Optimizing a nanobody against a Pseudomonas YbjN domain-containing protein

The target is a YbjN domain-containing protein from Pseudomonas, and the sequence used here may be only one domain of it. The binder is a nanobody of 124 residues. Both chains are numbered sequentially from their first residue, so the numbers do not follow an antibody numbering scheme.

Target sequence: MSIKKKKFRSLLASLNYDIDEVEDGVIYFKSENFIYRLIFEGGNNGFVGFGFSVAIDEVDNNVGQQEVERYINSTYKIMKCFYDDAGLVLSCEGFAINDEEFIRLAKFSVASMSYAYAELCEKFPSAV

Starting binder sequence: QVQLVESGGGLVQAGGSLTLSCVASGRATGIAVMGWFRQAPGKEREFVAAILWSVGITNYADSVKGRFTISRDDAKNTVYLQMNSLKPEETAVYYCAAQKVWRLPTSDEGIDYWGQGTQVTVSS

Here is the predicted structure of the unmutated complex.
Amino acid sequence: MSIKKKKFRSLLASLNYDIDEVEDGVIYFKSENFIYRLIFEGGNNGFVGFGFSVAIDEVDNNVGQQEVERYINSTYKIMKCFYDDAGLVLSCEGFAINDEEFIRLAKFSVASMSYAYAELCEKFPSAV
Amino acid sequence: QVQLVESGGGLVQAGGSLTLSCVASGRATGIAVMGWFRQAPGKEREFVAAILWSVGITNYADSVKGRFTISRDDAKNTVYLQMNSLKPEETAVYYCAAQKVWRLPTSDEGIDYWGQGTQVTVSS
Repeated sequence: MSIKKKKFRSLLASLNYDIDEVEDGVIYFKSENFIYRLIFEGGNNGFVGFGFSVAIDEVDNNVGQQEVERYINSTYKIMKCFYDDAGLVLSCEGFAINDEEFIRLAKFSVASMSYAYAELCEKFPSAV
Repeated sequence: QVQLVESGGGLVQAGGSLTLSCVASGRATGIAVMGWFRQAPGKEREFVAAILWSVGITNYADSVKGRFTISRDDAKNTVYLQMNSLKPEETAVYYCAAQKVWRLPTSDEGIDYWGQGTQVTVSS
């Protein structure tokens, strides 16, 4: 396990997130039974991404799905929203060059994606 | 629309084993998590086991840990529940369940799809 991966596992555990699955370059973790993922790059640039997904049975870029993308992408900071073949993806990405910055980004990302999902269920129920 | 079809239920002696299957049909790509719940006569429906389809992360009710195993077959859009060392109090209707969100359930709240149920009877 790489030094970076070991460090990220330790930091996520310090936030009381449950680590469920470990793959190269990705750490899966749980907060309030929701499953998130941390995607990180090799090297020393400090770039990390946090992800959350909802399965969608028809991803066809209809008006509702386009409205969801536009709404999230124009409303939330450091988050992007898109549909892929498997469904809706929320992604919070940023630089975190030390432990304090990583912890702040992780907490913000989880809270933001959780809030956004709840908002989408309320405002765009047919698209999530 | 997603349809969940259970099979494999039946009568088994205490201490015996059964394997339940659940096939997801229709628009199966709209499922992130699949699992099993059960309801004994006169009781509330309770969580048994769940698996996150794309990654294979699992969760089990404490009462079945070490005896039950949930698994998946991607090619058949099927989840299995291997039940070993069955007890008479595990007599129940077992329901396949599925949800769209990446969340491992601990209760029947937030479940998007239910199967019709399959009876498991464990005789003493």

All structures on this page, and all effects on binding, are computed, not measured in an experiment; whether any of these designs really binds is unknown.

The site on the target is mostly strand surface, with loops at its edges. It offers greasy and aromatic side chains (Tyr28, Phe34, Ile35, Phe52, Tyr117), exposed strand backbone, and a charged rim that includes Asp20, Lys30, Arg37 and Asp57. In the starting model, the binder's CDR3 lies along the strands. Its Lys100, Trp102 and Leu104 form backbone hydrogen bonds with the target, and Trp102 also covers the target's Tyr28, Ile35 and Ser53. CDR2 adds Leu52, Val55 and Ile57, while CDR1 reaches the target's Asp57. Each step below mutates the baseline, meaning the most favorably predicted design up to that point.

Step 1 combines two CDR3 mutations, Lys100 to Arg and Trp102 to Tyr. The model suggests that the pair leaves affinity for the target far lower than before, so the baseline stays. In the baseline, the side chain of Lys100 hydrogen-bonds to the backbone of the target's Val128, and Trp102 lies over Tyr28, Ile35 and Ser53. Neither replacement settles into a reliable position. Tyr is smaller and more polar than Trp, which may suit this greasy patch less well, but the pair does not separate the two effects.

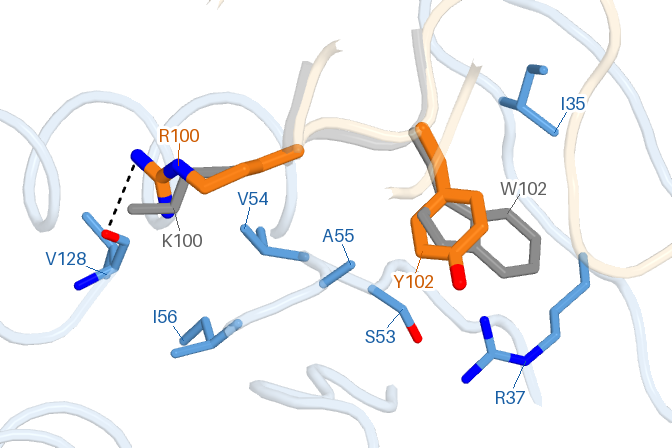
Close-up of Trp102 to Tyr and Lys100 to Arg, with the old side chains gray, the new ones orange and target residues including Ile35, Ser53, Ala55 and Val128 blue. In every panel, a dashed line is a polar contact in that particular model; the description keeps to bonds found in a majority of the models.

Step 2 pairs Ala32 to Gly in CDR1 with Arg103 to Phe in CDR3. With both in place, predicted binding falls sharply, and the baseline is kept. Ala32 only grazes the target's Ala55, whereas Arg103 lies against Asn33 and Phe34. The model places neither new residue with confidence. Losing the positive charge and polarity of Arg beside Asn33 may matter, though the Gly could contribute too.

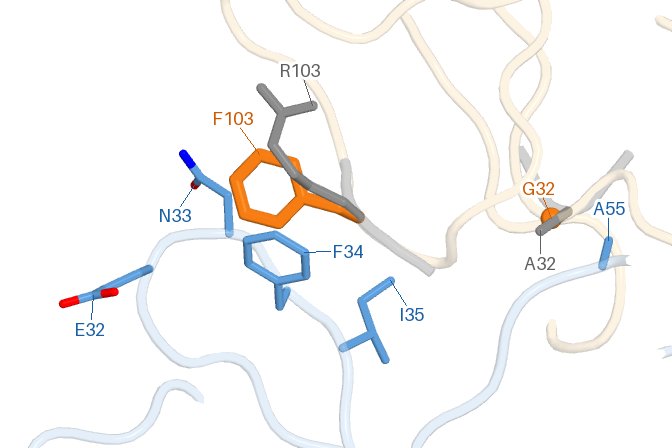
Close-up of Arg103 to Phe and Ala32 to Gly, laid onto the earlier design's pose, with the target's Glu32, Asn33, Phe34, Ile35 and Ala55.

Step 3 mutates Trp53 to Val in CDR2. If this mutation is engineered into the binder, the target is predicted to find it a tighter partner, and the mutant becomes the new baseline. Neither the old Trp nor the new Val holds a lasting contact with the target, so the contacts do not explain the gain. One possibility is that a large greasy ring is simply of little use where it has no partner.

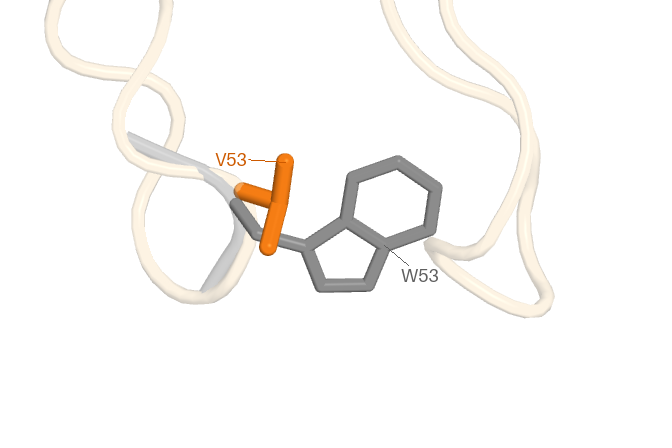
Close-up of Trp53 to Val, where no target residue is close enough to be drawn.

Step 4 joins Gly30 to Gln in CDR1 with Lys100 to Arg in CDR3. The model suggests that this pair leaves affinity for the target far lower than before; the baseline is unchanged. On paper the contacts improve. Gln30 hydrogen-bonds to the backbone of the target's Ile56 and Asp57, and Arg100 keeps the bonds to Ala55 and Val128 while adding more contact with Ala55. The contacts therefore do not account for the loss, and a larger side chain that touches more is not necessarily a better one.

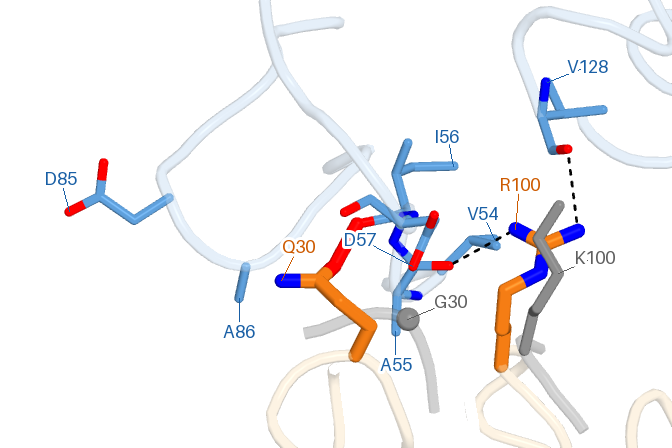
Close-up of Lys100 to Arg and Gly30 to Gln, with target residues including Ala55, Ile56, Asp57 and Val128.

Step 5 mutates Val55 to Trp in CDR2. With Trp55 in place, predicted binding drops by a wide margin, and the baseline stands. Val55 is a small side chain resting on the target's Tyr28, and the model finds no dependable position for the Trp. The likely reason is size: the space that holds a Val may not admit a double ring.

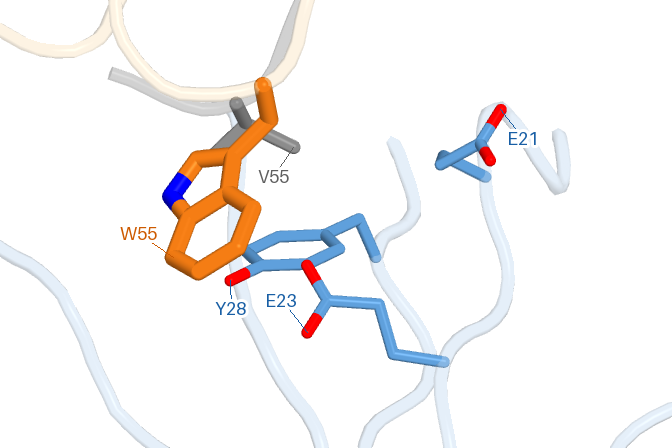
Close-up of Val55 to Trp, with the target's Glu21, Glu23 and Tyr28.

Step 6 combines Ile57 to Leu in CDR2 with Lys100 to Val in CDR3. If both are engineered into this binder, the target is predicted to find it a much looser partner, so neither is carried forward. Ile57 nestles among the target's Asp20, Tyr28 and Ile35, and Lys100 bonds to Ala55 and Val128. Both replacements are poorly placed in the model. Val cannot make the side-chain hydrogen bond that Lys makes to Val128, which may be part of the cost, but Leu57 is not tested alone.

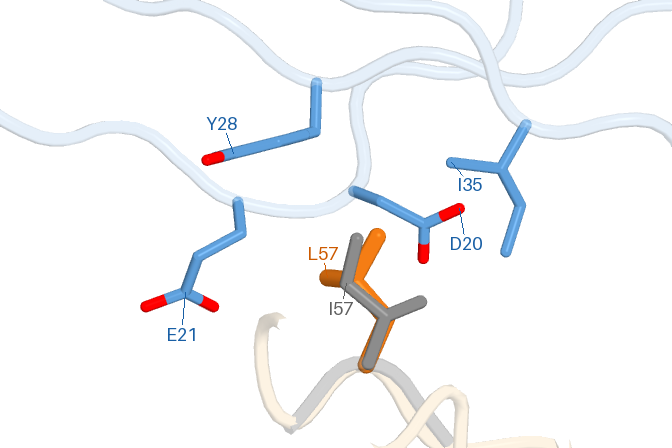
Close-up of Ile57 to Leu, laid onto the earlier design's pose, with the target's Asp20, Glu21, Tyr28 and Ile35.

Step 7 makes Val55 to Tyr in CDR2 and Leu104 to Phe in CDR3. The model suggests that the pair leaves affinity for the target far lower than before, and the baseline remains. Tyr55 still touches the target's Tyr28. Phe104 keeps its backbone bond to Asn33 and its contact with Ile35, and also reaches Lys30. Elsewhere, Trp102 gains Phe52 while Val101 loses Phe34. This modest exchange does not explain so large a loss, although the bulk of Tyr at position 55 is a plausible suspect.

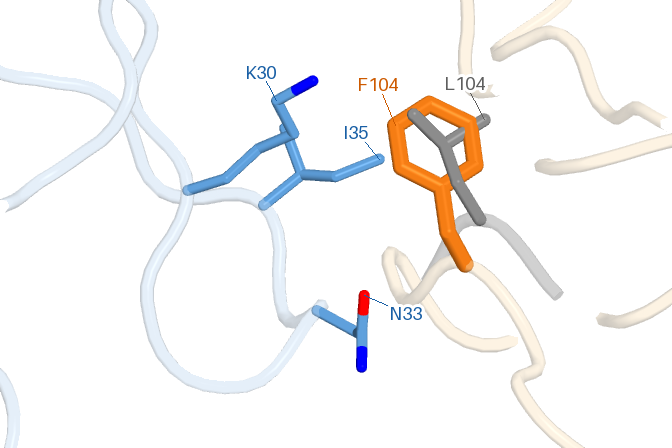
Close-up of Leu104 to Phe, with the target's Lys30, Asn33 and Ile35.

Step 8 mutates Trp102 to Met, alone. With Met102 in place, predicted binding falls steeply, and the baseline keeps its Trp. That Trp covers the target's Tyr28, Ile35 and Ser53, and its backbone bonds to Ile35 and Ser53. Met has no trustworthy position here. It is greasy, but it is smaller and lacks an aromatic ring, so it probably covers the patch less well.

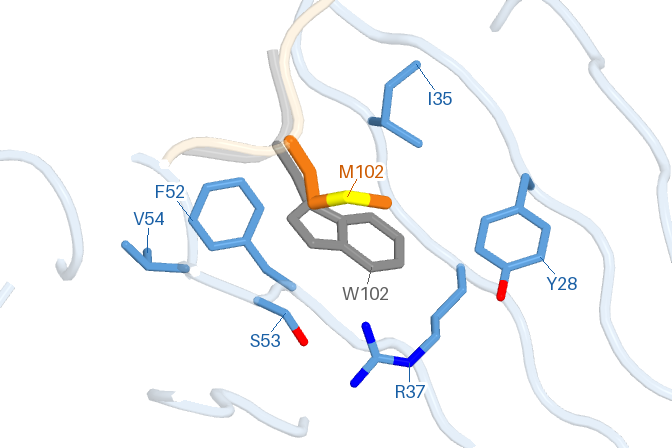
Close-up of Trp102 to Met, with target residues including Tyr28, Ile35, Phe52 and Ser53.

Step 9 pairs Leu52 to Phe in CDR2 with Leu104 to Tyr in CDR3. If both are engineered in, the target is predicted to find the binder a far looser partner; the baseline stays. The two Leu side chains both rest on the target's Ile35, and the model is unsure where either aromatic replacement goes. Two larger rings may crowd this shared spot, but which one does the harm is unresolved.

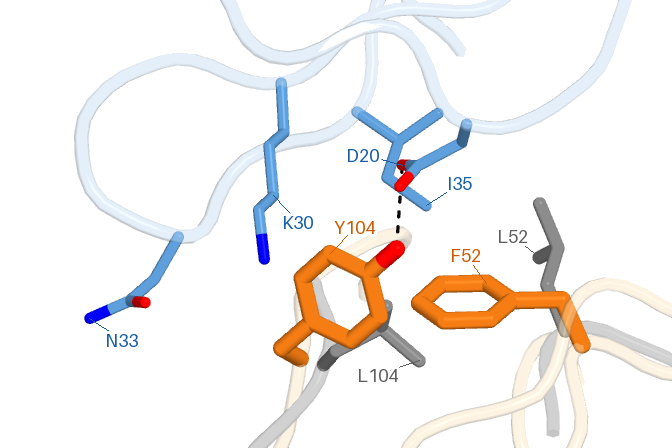
Close-up of Leu104 to Tyr and Leu52 to Phe, with the target's Asp20, Lys30, Asn33 and Ile35.

Step 10 mutates Ile57 to Met in CDR2. The model suggests that this leaves affinity for the target lower than before, so Ile57 is retained. Met57 keeps all the contacts of Ile57, with the target's Asp20, Tyr28 and Ile35, and adds Lys30. The contacts give no reason for the loss; the longer, more flexible Met may simply fit less snugly than the compact Ile.

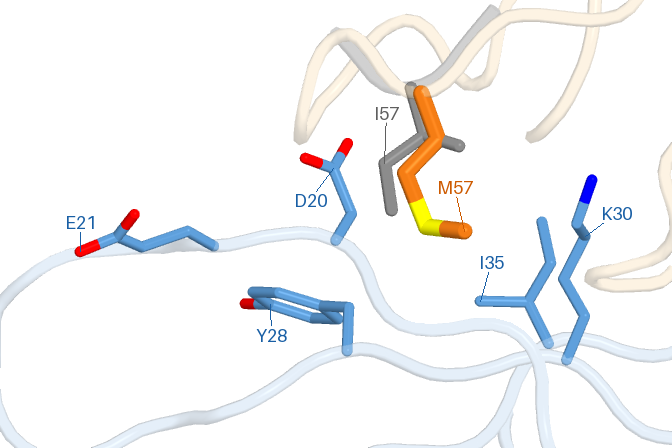
Close-up of Ile57 to Met, with the target's Asp20, Glu21, Tyr28, Lys30 and Ile35.

Step 11 combines Thr58 to Arg in CDR2 with Trp102 to Leu in CDR3. With both in place, predicted binding falls heavily, and the baseline is kept. Thr58 has no lasting contact to lose, while Trp102 has its broad contact with Tyr28, Ile35 and Ser53. Neither new side chain is placed reliably. Leu is much smaller than Trp and not aromatic, which may leave the patch uncovered, though Arg58 cannot be cleared of blame.

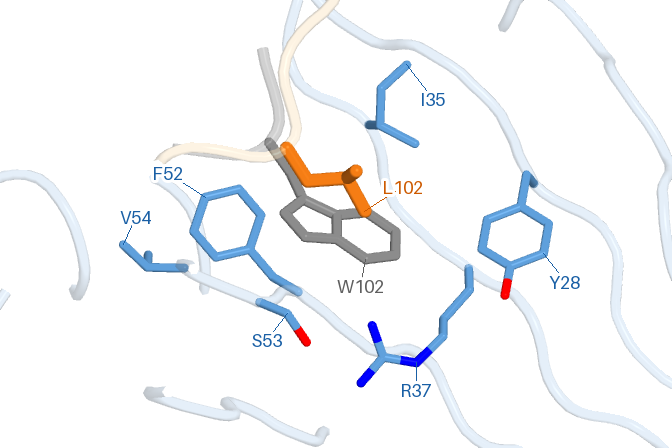
Close-up of Trp102 to Leu, with target residues including Tyr28, Ile35, Phe52 and Ser53.

Step 12 makes two CDR3 mutations, Lys100 to Pro and Leu104 to Phe. If the pair is engineered into this binder, the target is predicted to find it a tighter partner, and the double mutant becomes the new baseline. Pro100 gives up the side-chain bond to Val128 but keeps the backbone bond to Ala55 and touches Val54 and Ala55. Phe104 retains Asn33 and Ile35 and adds Lys30. Trp102 now also reaches Arg37 and Phe52, and Thr29 hydrogen-bonds to the side chain of Asp57. Greasy side chains plausibly suit these neighbors, but the pair does not show how the gain divides.

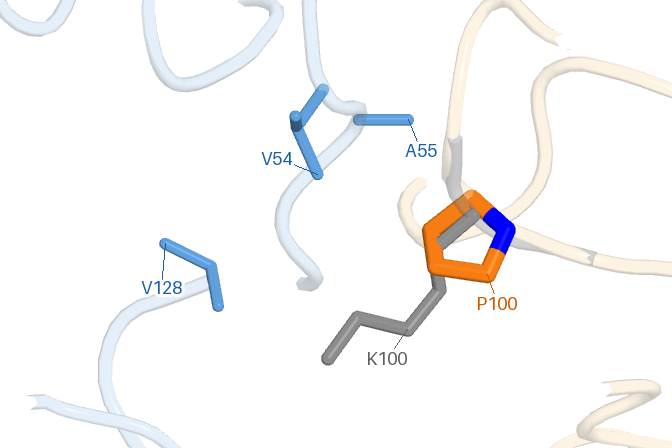
Close-up of Lys100 to Pro, with the target's Val54, Ala55 and Val128.

Step 13 mutates Trp102 to Phe. The model suggests that this leaves affinity for the target far lower than before, and the baseline stays. Trp102 now spans Tyr28, Ile35, Arg37, Phe52 and Ser53 on the target, whereas Phe102 has no well-defined position. Phe is aromatic too, so a ring alone seems not to be enough; the larger size of Trp probably matters.

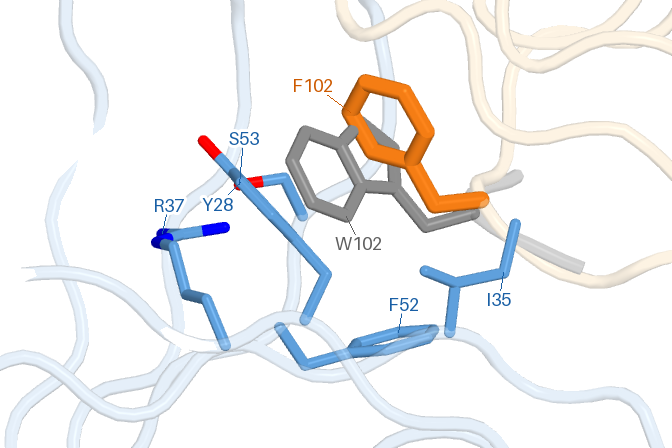
Close-up of Trp102 to Phe, laid onto the earlier design's pose, with the target's Tyr28, Ile35, Arg37, Phe52 and Ser53.

Step 14 mutates Gly30 to Leu in CDR1. With Leu30 in place, predicted binding falls, and Gly30 remains in the baseline. Gly30 merely skims the target's Ala55, Ile56 and Asp57, while Leu30 presses on Ile56 and Asp57. More contact does not help here, perhaps because a greasy side chain gains little beside a charged Asp.

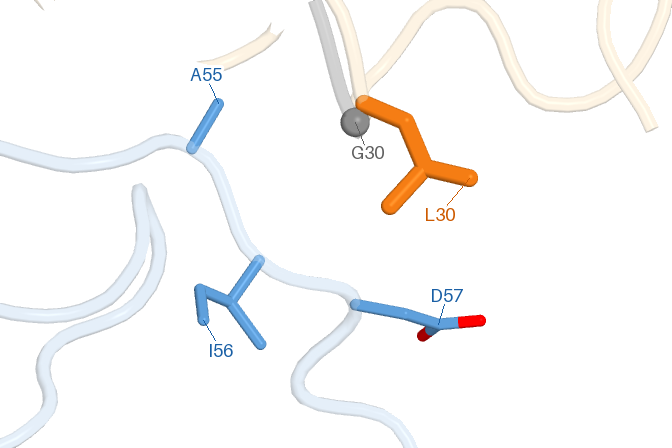
Close-up of Gly30 to Leu, with the target's Ala55, Ile56 and Asp57.

Step 15 mutates the same Gly30 to Met. If this is engineered in, the target is predicted to find the binder a looser partner, so the baseline is unchanged. Met30 rests on the target's Asp57. As with Leu, a greasy side chain beside that charge is a plausible mismatch.

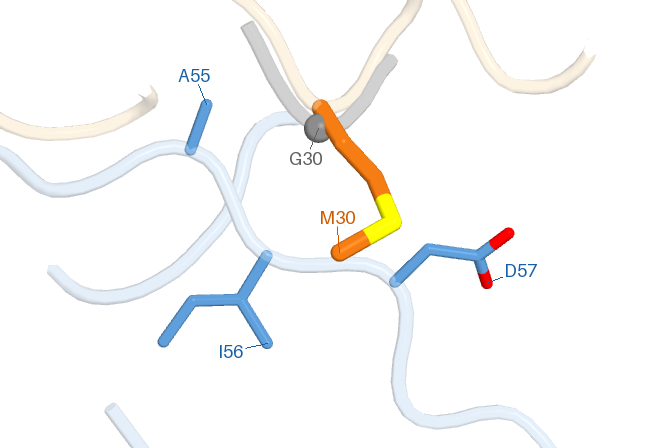
Close-up of Gly30 to Met, with the target's Ala55, Ile56 and Asp57.

Step 16 pairs Ile31 to Val in CDR1 with Val101 to Leu in CDR3. The model suggests that the pair leaves affinity for the target far lower than before, and neither is kept. Val31 still only brushes Ala55. Leu101 keeps Phe52 and Tyr117 and adds Phe34, but Pro100 loses Val54, and Trp102 loses Arg37 and Phe52. The larger Leu may disturb its neighbors in CDR3.

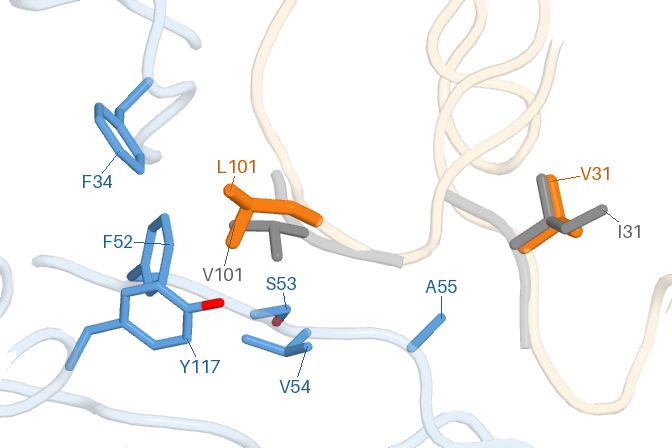
Close-up of Val101 to Leu and Ile31 to Val, with target residues including Phe34, Phe52, Ala55 and Tyr117.

Step 17 combines Leu52 to Ile in CDR2 with Thr106 to Tyr in CDR3. With both in place, predicted binding falls a long way, and the baseline holds. Ile52 still covers the target's Ile35, and Tyr106, like Thr106, has only a marginal touch on Asn33. The losses lie elsewhere: Val55 lets go of Val22, and Trp102 of Arg37 and Phe52. The contacts do not say which mutation is responsible.

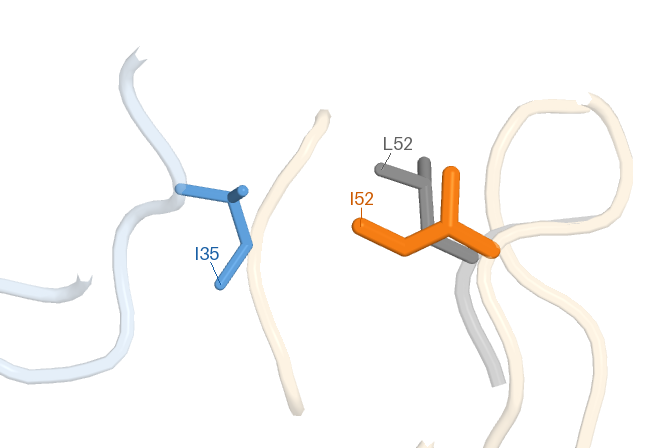
Close-up of Leu52 to Ile, with the target's Ile35.

Step 18 makes Arg103 to Glu and Phe104 to Pro, side by side in CDR3. If both are engineered in, the target is predicted to find the binder a much looser partner, and the baseline is kept. Arg103 lies on Asn33 and Phe34, and Phe104 on Lys30 and Ile35; both replacements are left without a clear position. Glu reverses the charge of Arg, and Pro is smaller than Phe, so either could contribute.

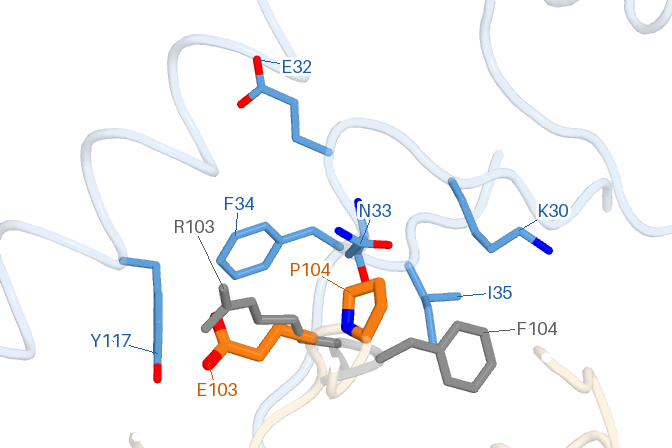
Close-up of Arg103 to Glu and Phe104 to Pro, laid onto the earlier design's pose, with target residues including Lys30, Asn33, Phe34 and Ile35.

The best design is therefore the baseline from step 12, which carries Trp53 to Val, Lys100 to Pro and Leu104 to Phe. It is predicted to bind far better than the starting design, and its modelled interface is confident.

Final binder sequence: QVQLVESGGGLVQAGGSLTLSCVASGRATGIAVMGWFRQAPGKEREFVAAILVSVGITNYADSVKGRFTISRDDAKNTVYLQMNSLKPEETAVYYCAAQPVWRFPTSDEGIDYWGQGTQVTVSS

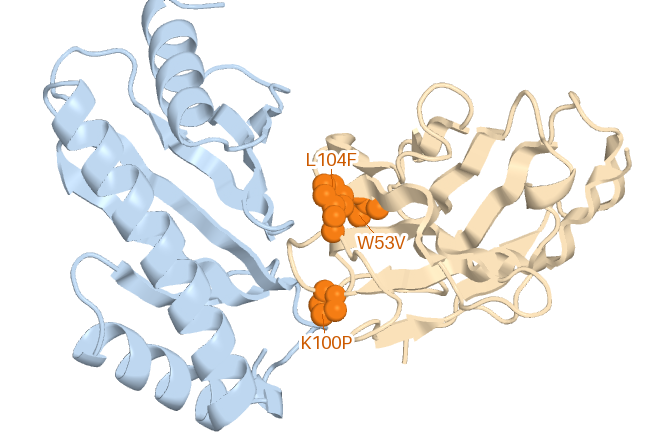
The whole final complex, with the target pale blue, the binder pale orange and the side chains that differ from the start as orange spheres.

What this target wants, according to the predictions, is a CDR3 that pairs with its strand backbone and covers its greasy surface. Position 102 is the clearest case: they favor Trp, and Met and Phe each fail alone, as Tyr and Leu do in pairs. Next to it, they favor a compact Val at 101 and Arg at 103, though the alternatives there are tested only in pairs. Pro at 100 and Phe at 104 do well together, with their separate shares unknown. Phe at 104 also appears in a losing pair, so it is no guarantee by itself.

In CDR2, the predictions favor small or medium greasy side chains: Leu at 52, Val at 55 and Ile at 57. Trp at 55 and Met at 57 are each unfavorable alone, while the evidence at 52 comes only from pairs. Position 53, which has no target partner, does better with Val than with Trp. In CDR1, Gly is favored at 30, since Leu and Met there add contact yet weaken predicted binding. The things to avoid are shrinking Trp102, forcing bulk into position 55, and treating extra contacts as proof of a better fit.